An antibody Fv against a Lactococcus nucleotidyltransferase domain-containing protein

This site asks a binder to handle opposite charges and exposed hydrophobic surface at once. The target, a nucleotidyltransferase domain-containing protein from Lactococcus, presents acidic residues alongside aromatic rings and an arginine-rich stretch, and stripping water from a charge is costly unless a partner replaces it.

Target sequence: MSVLSMKEIVEKIRPIIKEYQIPEVWIFGSYARNEASENSDIDLVVNSSDIDDYAFLFDLEEKIEKVLNRSVDIIEEETLYNKRTPQRERFNTSVRNEMFKLI

Starting Fv: VH: EVQLQESGPGLVKPSETLSLTCTVSGFSANDYRISWVRQPPGKGLEWLGVMWDNGYAFYNSVFKSRLTISKDNSKNQVSLKLSSVTAADTAVYYCARLKGGPGRQFYWGQGTLVTVSS VL: DIVLTQSPDSLAVSLGERATINCRASESLPSSSSSRIHWFQQKPGQPPKLLIYRLSNRASGIPDRFSGSGSRTDFTLTISSLQAEDVAVYYCHQYDIGFSTFGGGTKVEIK

Predicted starting complex, target first:
Amino acid sequence: MSVLSMKEIVEKIRPIIKEYQIPEVWIFGSYARNEASENSDIDLVVNSSDIDDYAFLFDLEEKIEKVLNRSVDIIEEETLYNKRTPQRERFNTSVRNEMFKLI
Amino acid sequence: EVQLQESGPGLVKPSETLSLTCTVSGFSANDYRISWVRQPPGKGLEWLGVMWDNGYAFYNSVFKSRLTISKDNSKNQVSLKLSSVTAADTAVYYCARLKGGPGRQFYWGQGTLVTVSS
Amino acid sequence: DIVLTQSPDSLAVSLGERATINCRASESLPSSSSSRIHWFQQKPGQPPKLLIYRLSNRASGIPDRFSGSGSRTDFTLTISSLQAEDVAVYYCHQYDIGFSTFGGGTKVEIK
């Protein structure tokens, strides 16, 4: 297993993103910081107007994990603006500051 | 082979600070999120907090005022400090990787009992 | 923080009968939080062991008598035909990007 390039990530996830009609995808975490290793998670933010269905999110994460052969976390962009506690806001700000658009 | 091993004193006096270390092998602590979980005798699991891969620690709000989680990258270790302990802090303490990679592997240490007593 | 409430606290089931364990989240979960419901089994003197990940997927080596299901705030672990080795405490667990919550546990015993 090796560190994936951004091009490889985009190429592999684009068919899935298109199938699920996800208009925008960002990456954050160690990949976005250029600190990833072969065992690093891939952390993604998605923007979709109606991701209410848990089966949709489970299926999306699982398909992306399979094609990338990496553990993947997907969060919805709207949750980055949920300011429930100072600790949660510090996490959300960290993500917003480092994330960049892949699709 | 992935392993997590908790270490530290088994006995801590009330009002003092409980200190534990999780030594990880088979992976880098920088690659995964390492959580601390405790279990008081005869009771359920309590998640304490996590060392995130970017170096930030996040805490259960119940414990946040007394709890510090830190890591030492050179030793592949994640540490827990819980200040101002009472008898209610007596528990088995686990470090765990609660997020699986490919193959969905979740890992727990064997746990270490910490007793808070005079 | 999300609270997971398990019911019942304890359950006695005859060998070969069905055991059903419920887990309820304190909030209706419209997004990423609910996508990561897991179930753990814990036997005395041992650390917890993963049974079910992401709602309904059995972990490696877990018999098919264990199944998970649910939606929104209500989640269920089912043991379709209880065996002697299934006597344990079962915990639901929720992962919400950087934060975790465990249910209070359900002790399963043989009637």
């Amino acid at each position: 297993m090796s560190v994936l390039s951004m091009k490889e990530i985009v190429e592999k996830i684009r068919p899935i993103i298109k199938e699920y009609q996800i208009p925008e995808v960002w990456i954050f975490g160690s990949y976005a910081r250029n600190e990833a290793s072969e065992n690093s998670d891939i952390d993604l933010v998605v923007n979709s107007s109606d991701i209410d269905d848990y089966a949709f999110l489970f299926d999306l994460e699982e398909k992306i994990e399979k094609v990338l052969n990496r553990s993947v976390d997907i969060i919805e962009e709207e949750t980055l603006y949920n300011k429930r506690t100072p600790q949660r806001e510090r996490f959300n700000t960290s993500v917003r500051n480092e994330m960049f658009k892949l699709i | 082979e992935v392993q997590l091993q908790e270490s530290g004193p088994g006995l801590v006096k009330p009002s003092e600070t409980l200190s534990l270390t999780c030594t990880v092998s088979g992976f880098s602590a920088n690659d995964y999120r390492i959580s601390w979980v405790r279990q008081p005798p005869g009771k359920g699991l309590e998640w304490l907090g996590v060392m995130w891969d970017n170096g930030y620690a996040f805490y259960n709000s119940v414990f946040k005022s007394r709890l510090t989680i830190s890591k030492d990258n050179s030793k592949n270790q994640v540490s827990l400090k819980l200040s101002s302990v009472t008898a209610a802090d007596t528990a088995v303490y686990y470090c765990a990787r609660l997020k699986g990679g490919p193959g969905r592997q979740f890992y727990w240490g064997q746990g270490t009992l910490v007793t808070v007593s005079s | 923080d999300i609270v997971l409430t398990q019911s019942p606290d304890s359950l006695a089931v005859s060998l070969g009968e069905r055991a059903t364990i419920n887990c309820r989240a304190s909030e209706s979960l419209p997004s990423s939080s609910s996508s990561r419901i897991h179930w753990f089994q814990q036997k005395p003197g041992q650390p917890p062991k993963l049974l079910i990940y992401r709602l309904s997927n059995r972990a490696s080596g877990i018999p098919d008598r264990f199944s998970g299901s649910g939606s929104r705030t209500d989640f269920t672990l089912t043991i379709s035909s209880l065996q002697a080795e299934d006597v344990a405490v079962y915990y639901c667990h929720q992962y919400d990007i950087g934060f975790s919550t465990f249910g209070g546990g359900t002790k399963v015993e043989i009637k």

All structures and outcomes here are computed, with nothing measured. H: and L: mark the binder's heavy and light chains, while unprefixed residues belong to the target. Numbering is sequential along each chain. Each step modifies the current lead, initially the starting Fv.

In step 1, the H:p.Arg33Gln and H:p.Phe58Asp variant looks like a far worse predicted binder than the current lead. H:Arg33 in CDR-H1 forms salt bridges with Asp41, Asp43 and Asp73, while H:Phe58 in CDR-H2 rests against Gln87 and Phe91. The variant cannot be placed reliably; losing either the charge or the ring could be responsible.

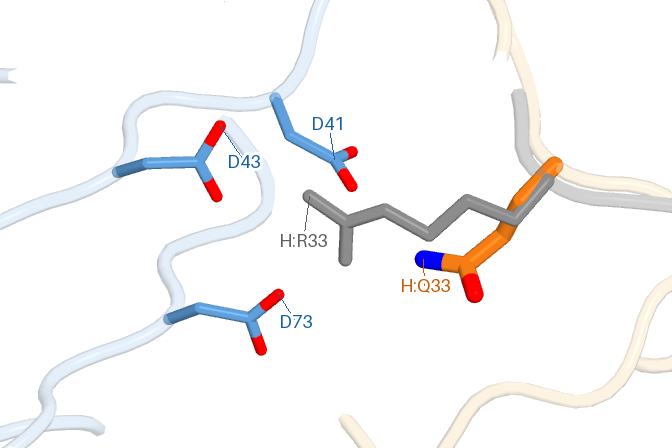
H:p.Arg33Gln overlaid on the earlier pose near Asp41, Asp43 and Asp73, with the old side chain gray, the new orange and target residues blue. Only one of the repeated predictions is pictured each time, with dashes for its possible hydrogen bonds; the description keeps to bonds found in a majority of the models.

With L:p.Glu27Gly and L:p.Pro30Phe in step 2, predicted association seems to hold. CDR-L1 trades the L:Glu27 salt bridge to Arg84 for L:Phe30 packing against Tyr54, possibly an even exchange. Neither swap is kept.

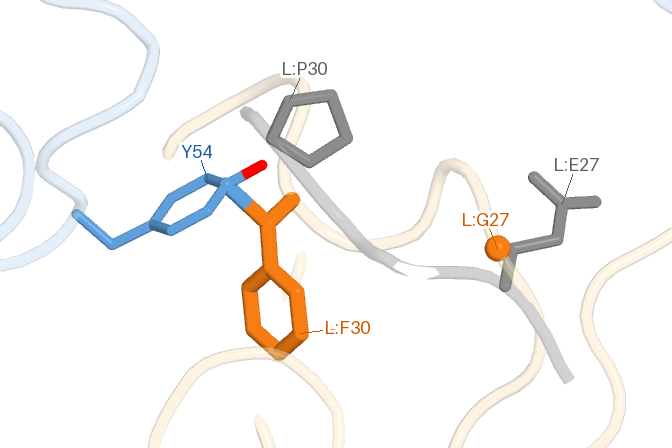
L:p.Pro30Phe and L:p.Glu27Gly, with Tyr54.

In step 3, the L:p.Leu29Phe variant's modelled binding parallels the current lead's. The leucine only grazes Tyr54, and the larger ring finds no lasting partner, so the lead stands.

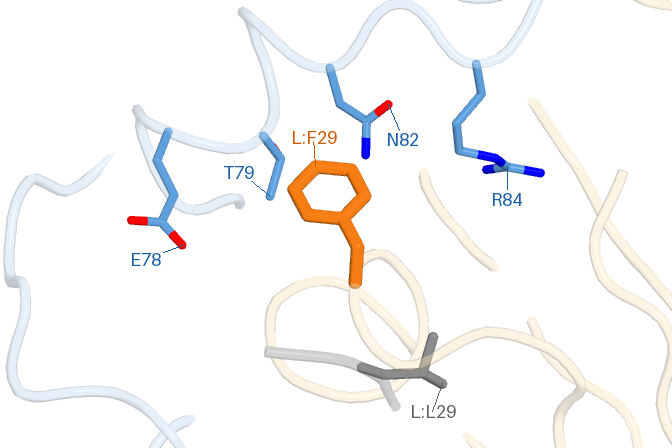
L:p.Leu29Phe, with Glu78, Thr79, Asn82 and Arg84.

Step 4's variant, L:p.Pro30Ser with L:p.Ser31Ala, looks like a better predicted binder and becomes the current lead. L:Ala31 settles against Tyr54 and Leu57, whereas L:Ser30 remains peripheral. A methyl group plausibly suits that nonpolar patch, but removing proline may also relax the loop, and heavy-chain contacts shift too.

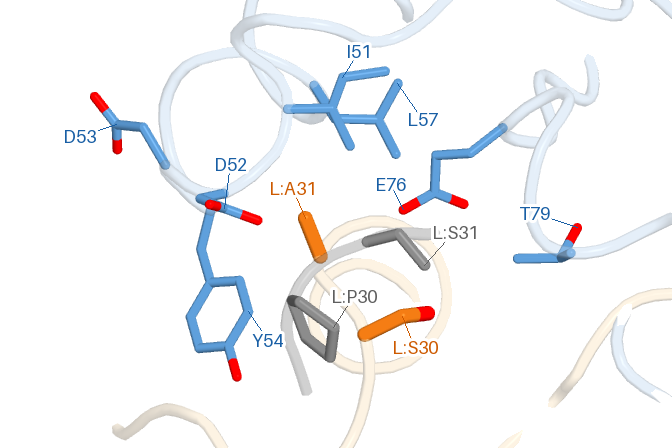
L:p.Ser31Ala and L:p.Pro30Ser, with Tyr54, Leu57 and Glu76.

With H:p.Trp52Phe, H:p.Asp53Tyr and H:p.Pro102His in step 5, predicted association deteriorates sharply. In the lead, H:Trp52 lies against Phe91, H:Asp53 pairs with the target's Arg33 despite nearby Asp43, and H:Pro102 skims Glu65. No dependable pose emerges, so lost packing and charge pairing are only suspected causes.

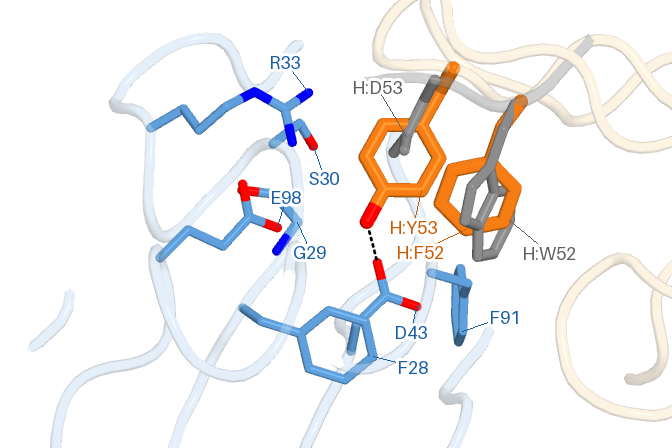
H:p.Asp53Tyr and H:p.Trp52Phe, with target Arg33, Asp43 and Phe91.

In step 6, the H:p.Phe58Gln, L:p.Ser30Trp and L:p.Arg54Met variant underperforms the current lead in computed binding. L:Arg54 in CDR-L2 bridges Glu61 and Glu65 and hydrogen-bonds to the Val72 backbone, roles methionine cannot fill. However, the H:Phe58 ring also disappears, CDR-L1 gains bulk and the pose is uncertain, so the cause stays unresolved.

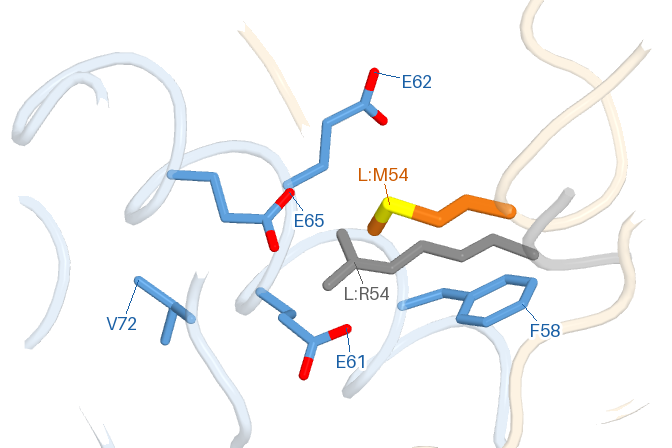
L:p.Arg54Met, with target Phe58, Glu61, Glu65 and Val72.

Step 7's H:p.Tyr32His variant looks like a better binder in the prediction and is carried forward. Histidine keeps the hydrogen bond from CDR-H1 to the Asn39 backbone and adds another to Asp41, which also regains its salt bridge with H:Arg33. The smaller polar ring seems to suit this acidic loop, even though L:Ala31 leaves Tyr54 and Leu57.

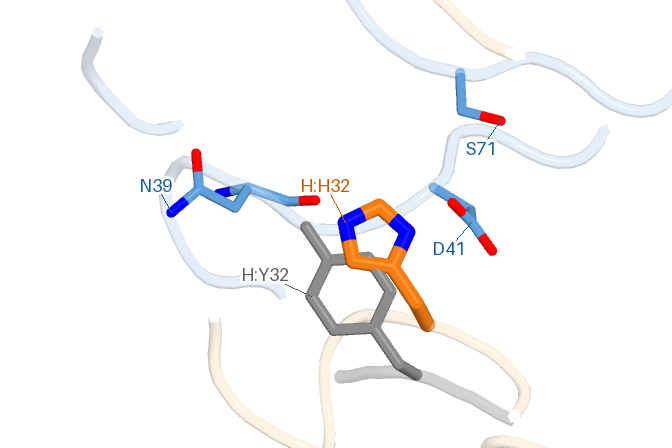
H:p.Tyr32His, with Asn39, Asp41 and Ser71.

With H:p.Phe58Tyr and L:p.Phe99Ser in step 8, modelled association seems to deteriorate. Both new hydroxyls hydrogen-bond to Arg88, but CDR-L3 loses the ring that covered Gln87 and Arg88. Those bonds may be poor compensation for the packing.

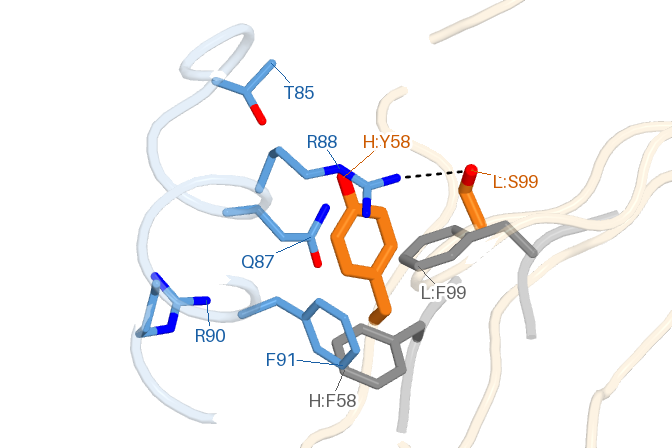
H:p.Phe58Tyr and L:p.Phe99Ser, with Gln87, Arg88 and Phe91.

In step 9, L:p.Arg36Met underperforms the current lead in predicted binding. This CDR-L1 arginine lies along the target's Phe58, pairs with Glu61 and hydrogen-bonds to the Ile74 backbone. Methionine keeps none of that. L:Ser33 picks up the polar partners, but a neutral hydroxyl apparently cannot stand in for arginine.

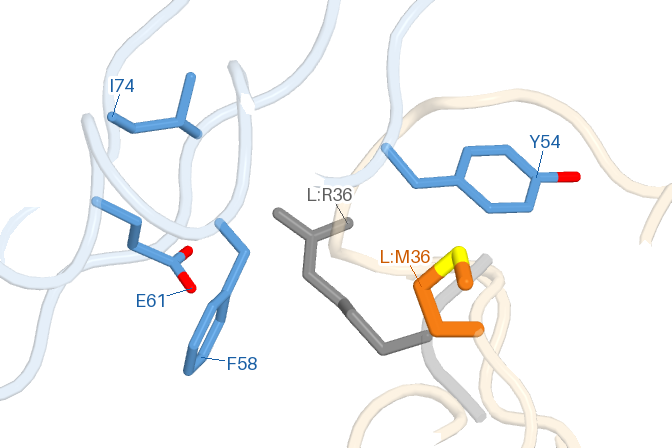
L:p.Arg36Met, with target Phe58, Glu61 and Ile74.

Step 10's variant, H:p.Gly26Gln with L:p.Gly98Asp, looks like a better predicted binder and takes the lead. Neither glycine engaged the target steadily. Now L:Asp98 in CDR-L3 forms salt bridges with Arg84 and Arg88, while H:Gln26 merely brushes Asn39. Charge matching is a likely explanation, though the swaps are not separated, and the gain comes despite H:Arg33 releasing Asp41 and Asp43.

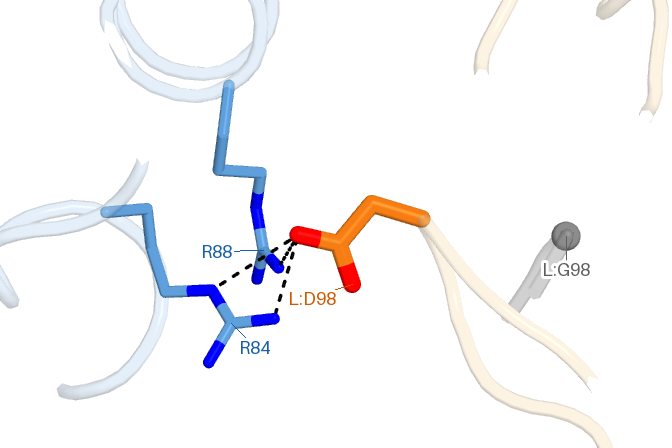
L:p.Gly98Asp, with Arg84 and Arg88.

With H:p.Asp31Ser and H:p.Phe58Trp in step 11, computed association deteriorates greatly. Serine preserves the hydrogen bonds to Ser37 and Ser40 but loses packing with Asn39; tryptophan retains Gln87 and Phe91 but loses Arg88. Neighbours also suffer, with H:His32 releasing Asp41 and H:Tyr56 leaving Phe91, which suggests that both loops fit less well.

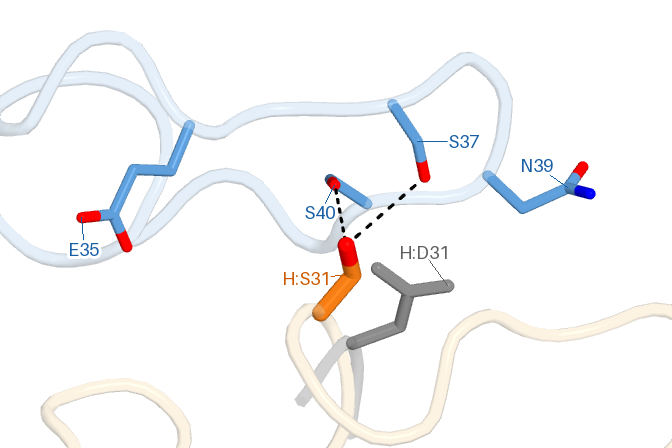
H:p.Asp31Ser, with Ser37, Asn39 and Ser40.

In step 12, the H:p.Phe58Val and L:p.Ser33Phe variant's predicted binding falls far below the current lead's. Valine reaches Gln87 but no longer Arg88 or Phe91. L:Phe33 enters a hydrophobic cluster including Val46, Ile51, Leu57 and Ile74. That packing may fail to repay the lost ring, or may itself crowd the target.

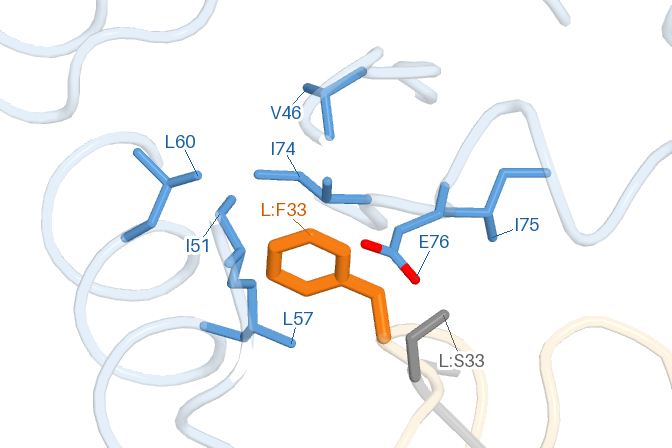
L:p.Ser33Phe, with Val46, Ile51, Leu57 and Ile74.

Step 13's L:p.Leu55Asn variant looks like a worse binder in the model. The CDR-L2 leucine covers the target's Phe58, whereas asparagine makes no stable contact, and neighbouring L:Arg54 loses Glu62. Since the side chains are similar in size, nonpolar character is probably what matters.

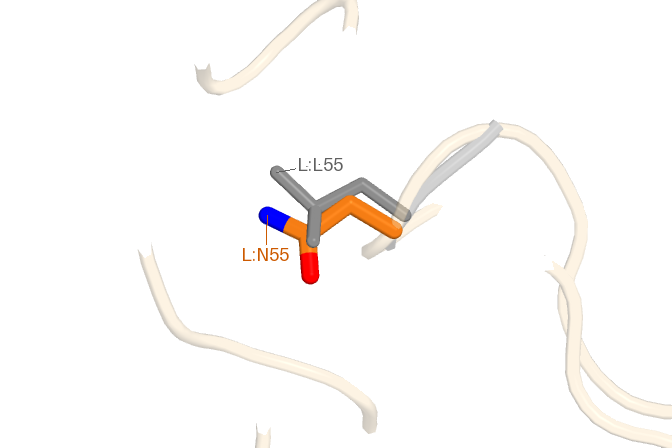
L:p.Leu55Asn, with no target residue close enough to draw.

With L:p.Tyr53Phe in step 14, predicted association seems to weaken. Removing this framework hydroxyl eliminates a hydrogen bond to Glu62, and L:Arg54 loses both Glu62 and the target's Phe58. The hydroxyl may help organise this edge of the interface.

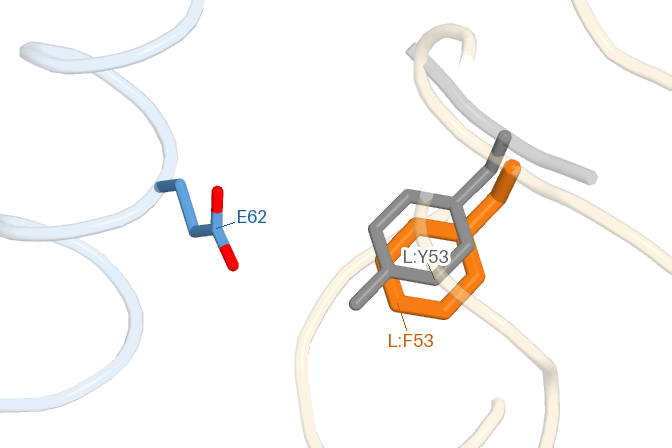
L:p.Tyr53Phe, with Glu62.

In step 15, the H:p.Lys99Arg and L:p.Ser35Asn variant's computed binding parallels the current lead's. In CDR-H3, arginine exchanges lysine's links to Glu65, Ser71 and Val72 for salt bridges with Asp41 and Asp73. L:Asn35 meets Tyr54, while H:Pro102 leaves Asn69 and Arg70. Gains and losses appear to balance, and the lead is unchanged.

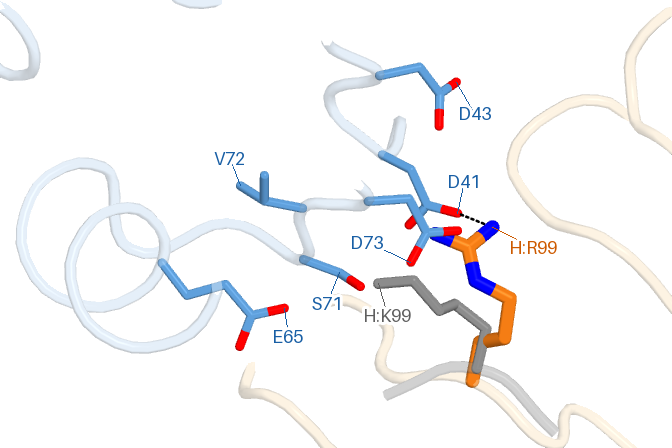
H:p.Lys99Arg, with Asp41, Glu65, Ser71 and Asp73.

Step 16's variant, carrying H:p.Asp31Gln, H:p.Gly101Asn and L:p.Ser35Ile, looks like a much worse predicted binder. H:Gln31 hydrogen-bonds to the Glu35 backbone instead of Ser37 and Ser40. H:Asn101 engages Glu65 as H:Lys99 loses it, and L:Ile35 remains marginal. Disturbance of either heavy-chain loop could explain the drop.

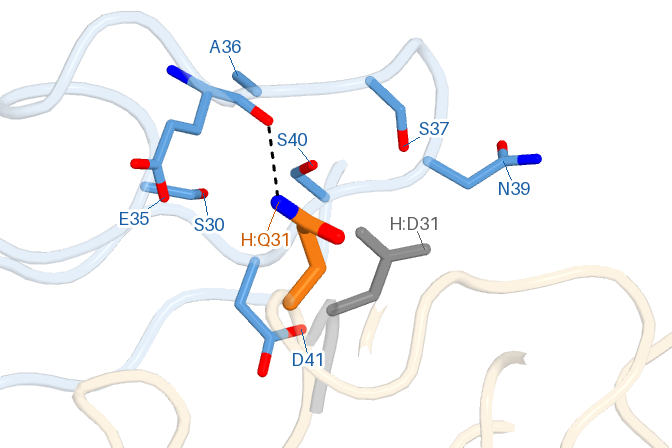
H:p.Asp31Gln, with Glu35, Ser37 and Ser40.

With L:p.Ser35Asn alone in step 17, modelled association seems to deteriorate. Serine only grazes the target's Phe58, while asparagine sits against Tyr54, so the contacts do not explain the loss. The result hints that H:Arg99 offset a penalty in step 15.

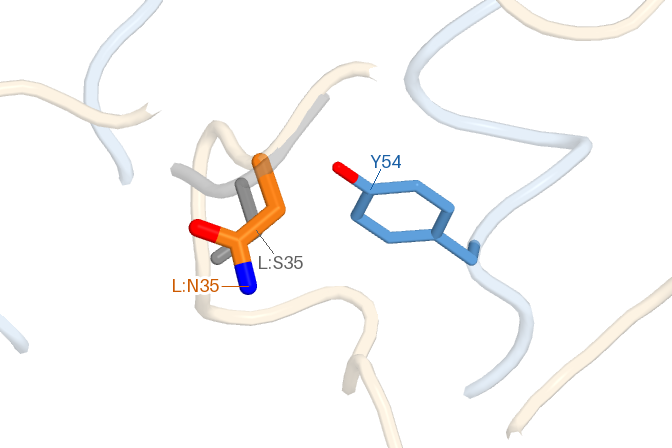
L:p.Ser35Asn, with Tyr54.

In step 18, the H:p.Lys99Arg, H:p.Pro102Leu and L:p.Ser34Ala variant outperforms the current lead in predicted binding and replaces it. H:Arg99 pairs with Asp73, and H:Arg97 with Asp41. H:Leu102 gives up proline's contacts with Asn69 and Arg70 for packing and a backbone hydrogen bond with Glu65, plausibly using the amide hydrogen that proline lacks. L:Ala34, like the serine, just skims Ile75. The contacts point towards CDR-H3, but no swap is isolated.

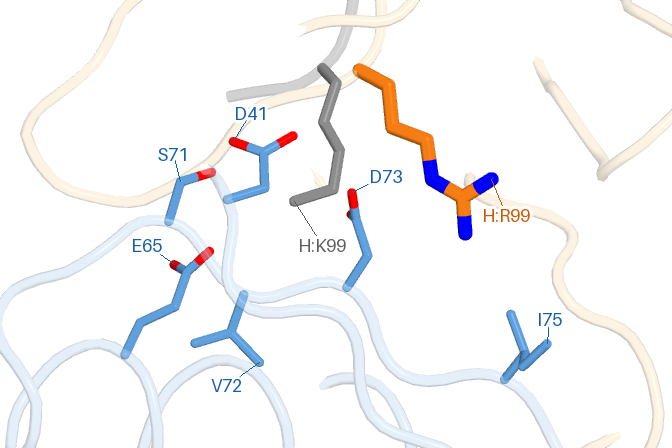
H:p.Lys99Arg, with Asp41, Glu65, Asp73 and Ile75.

This is the best design overall, with a confidently modelled interface and far better predicted binding than the start. It carries H:p.Gly26Gln, H:p.Tyr32His, H:p.Lys99Arg, H:p.Pro102Leu, L:p.Pro30Ser, L:p.Ser31Ala, L:p.Ser34Ala and L:p.Gly98Asp.

Final Fv: VH: EVQLQESGPGLVKPSETLSLTCTVSQFSANDHRISWVRQPPGKGLEWLGVMWDNGYAFYNSVFKSRLTISKDNSKNQVSLKLSSVTAADTAVYYCARLRGGLGRQFYWGQGTLVTVSS VL: DIVLTQSPDSLAVSLGERATINCRASESLSASSASRIHWFQQKPGQPPKLLIYRLSNRASGIPDRFSGSGSRTDFTLTISSLQAEDVAVYYCHQYDIDFSTFGGGTKVEIK

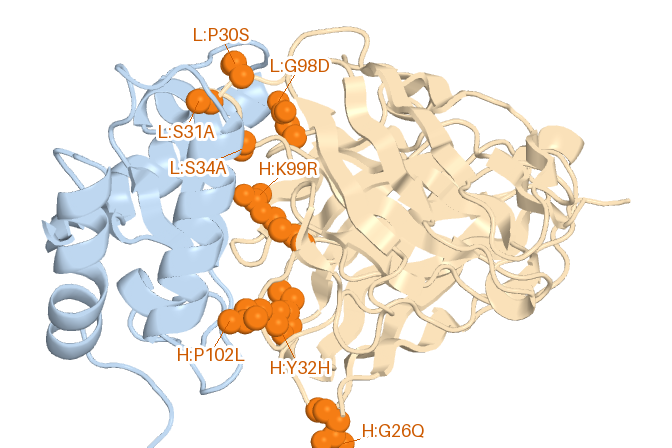
The final complex, with the target pale blue, the binder pale orange and side chains changed from the start as orange spheres.

The predictions favor charges matched patch by patch: L:Arg36 at Glu61, L:Arg54 at Glu61 and Glu65, H:Arg33 and H:Arg99 at Asp73, H:Arg97 at Asp41, and acidic L:Asp98 opposite Arg88. They favor nonpolar cover for the target's rings, with L:Leu55 on Phe58 and H:Trp52, H:Phe58 and L:Ile97 on Phe91. Around these sit hydrogen-bonding groups, including the short H:Asp31 side chain and the H:Leu102 backbone. Single swaps also support H:His32 and the L:Tyr53 hydroxyl, although neither is a clear contact in the final pose.

They argue against neutralising the interface arginines or making L:Leu55 polar. Replacing H:Phe58 also looks risky: every variant that does so fares worse, though always alongside other swaps. Extra bulk in CDR-L1 brings no predicted gain, even where it adds contacts.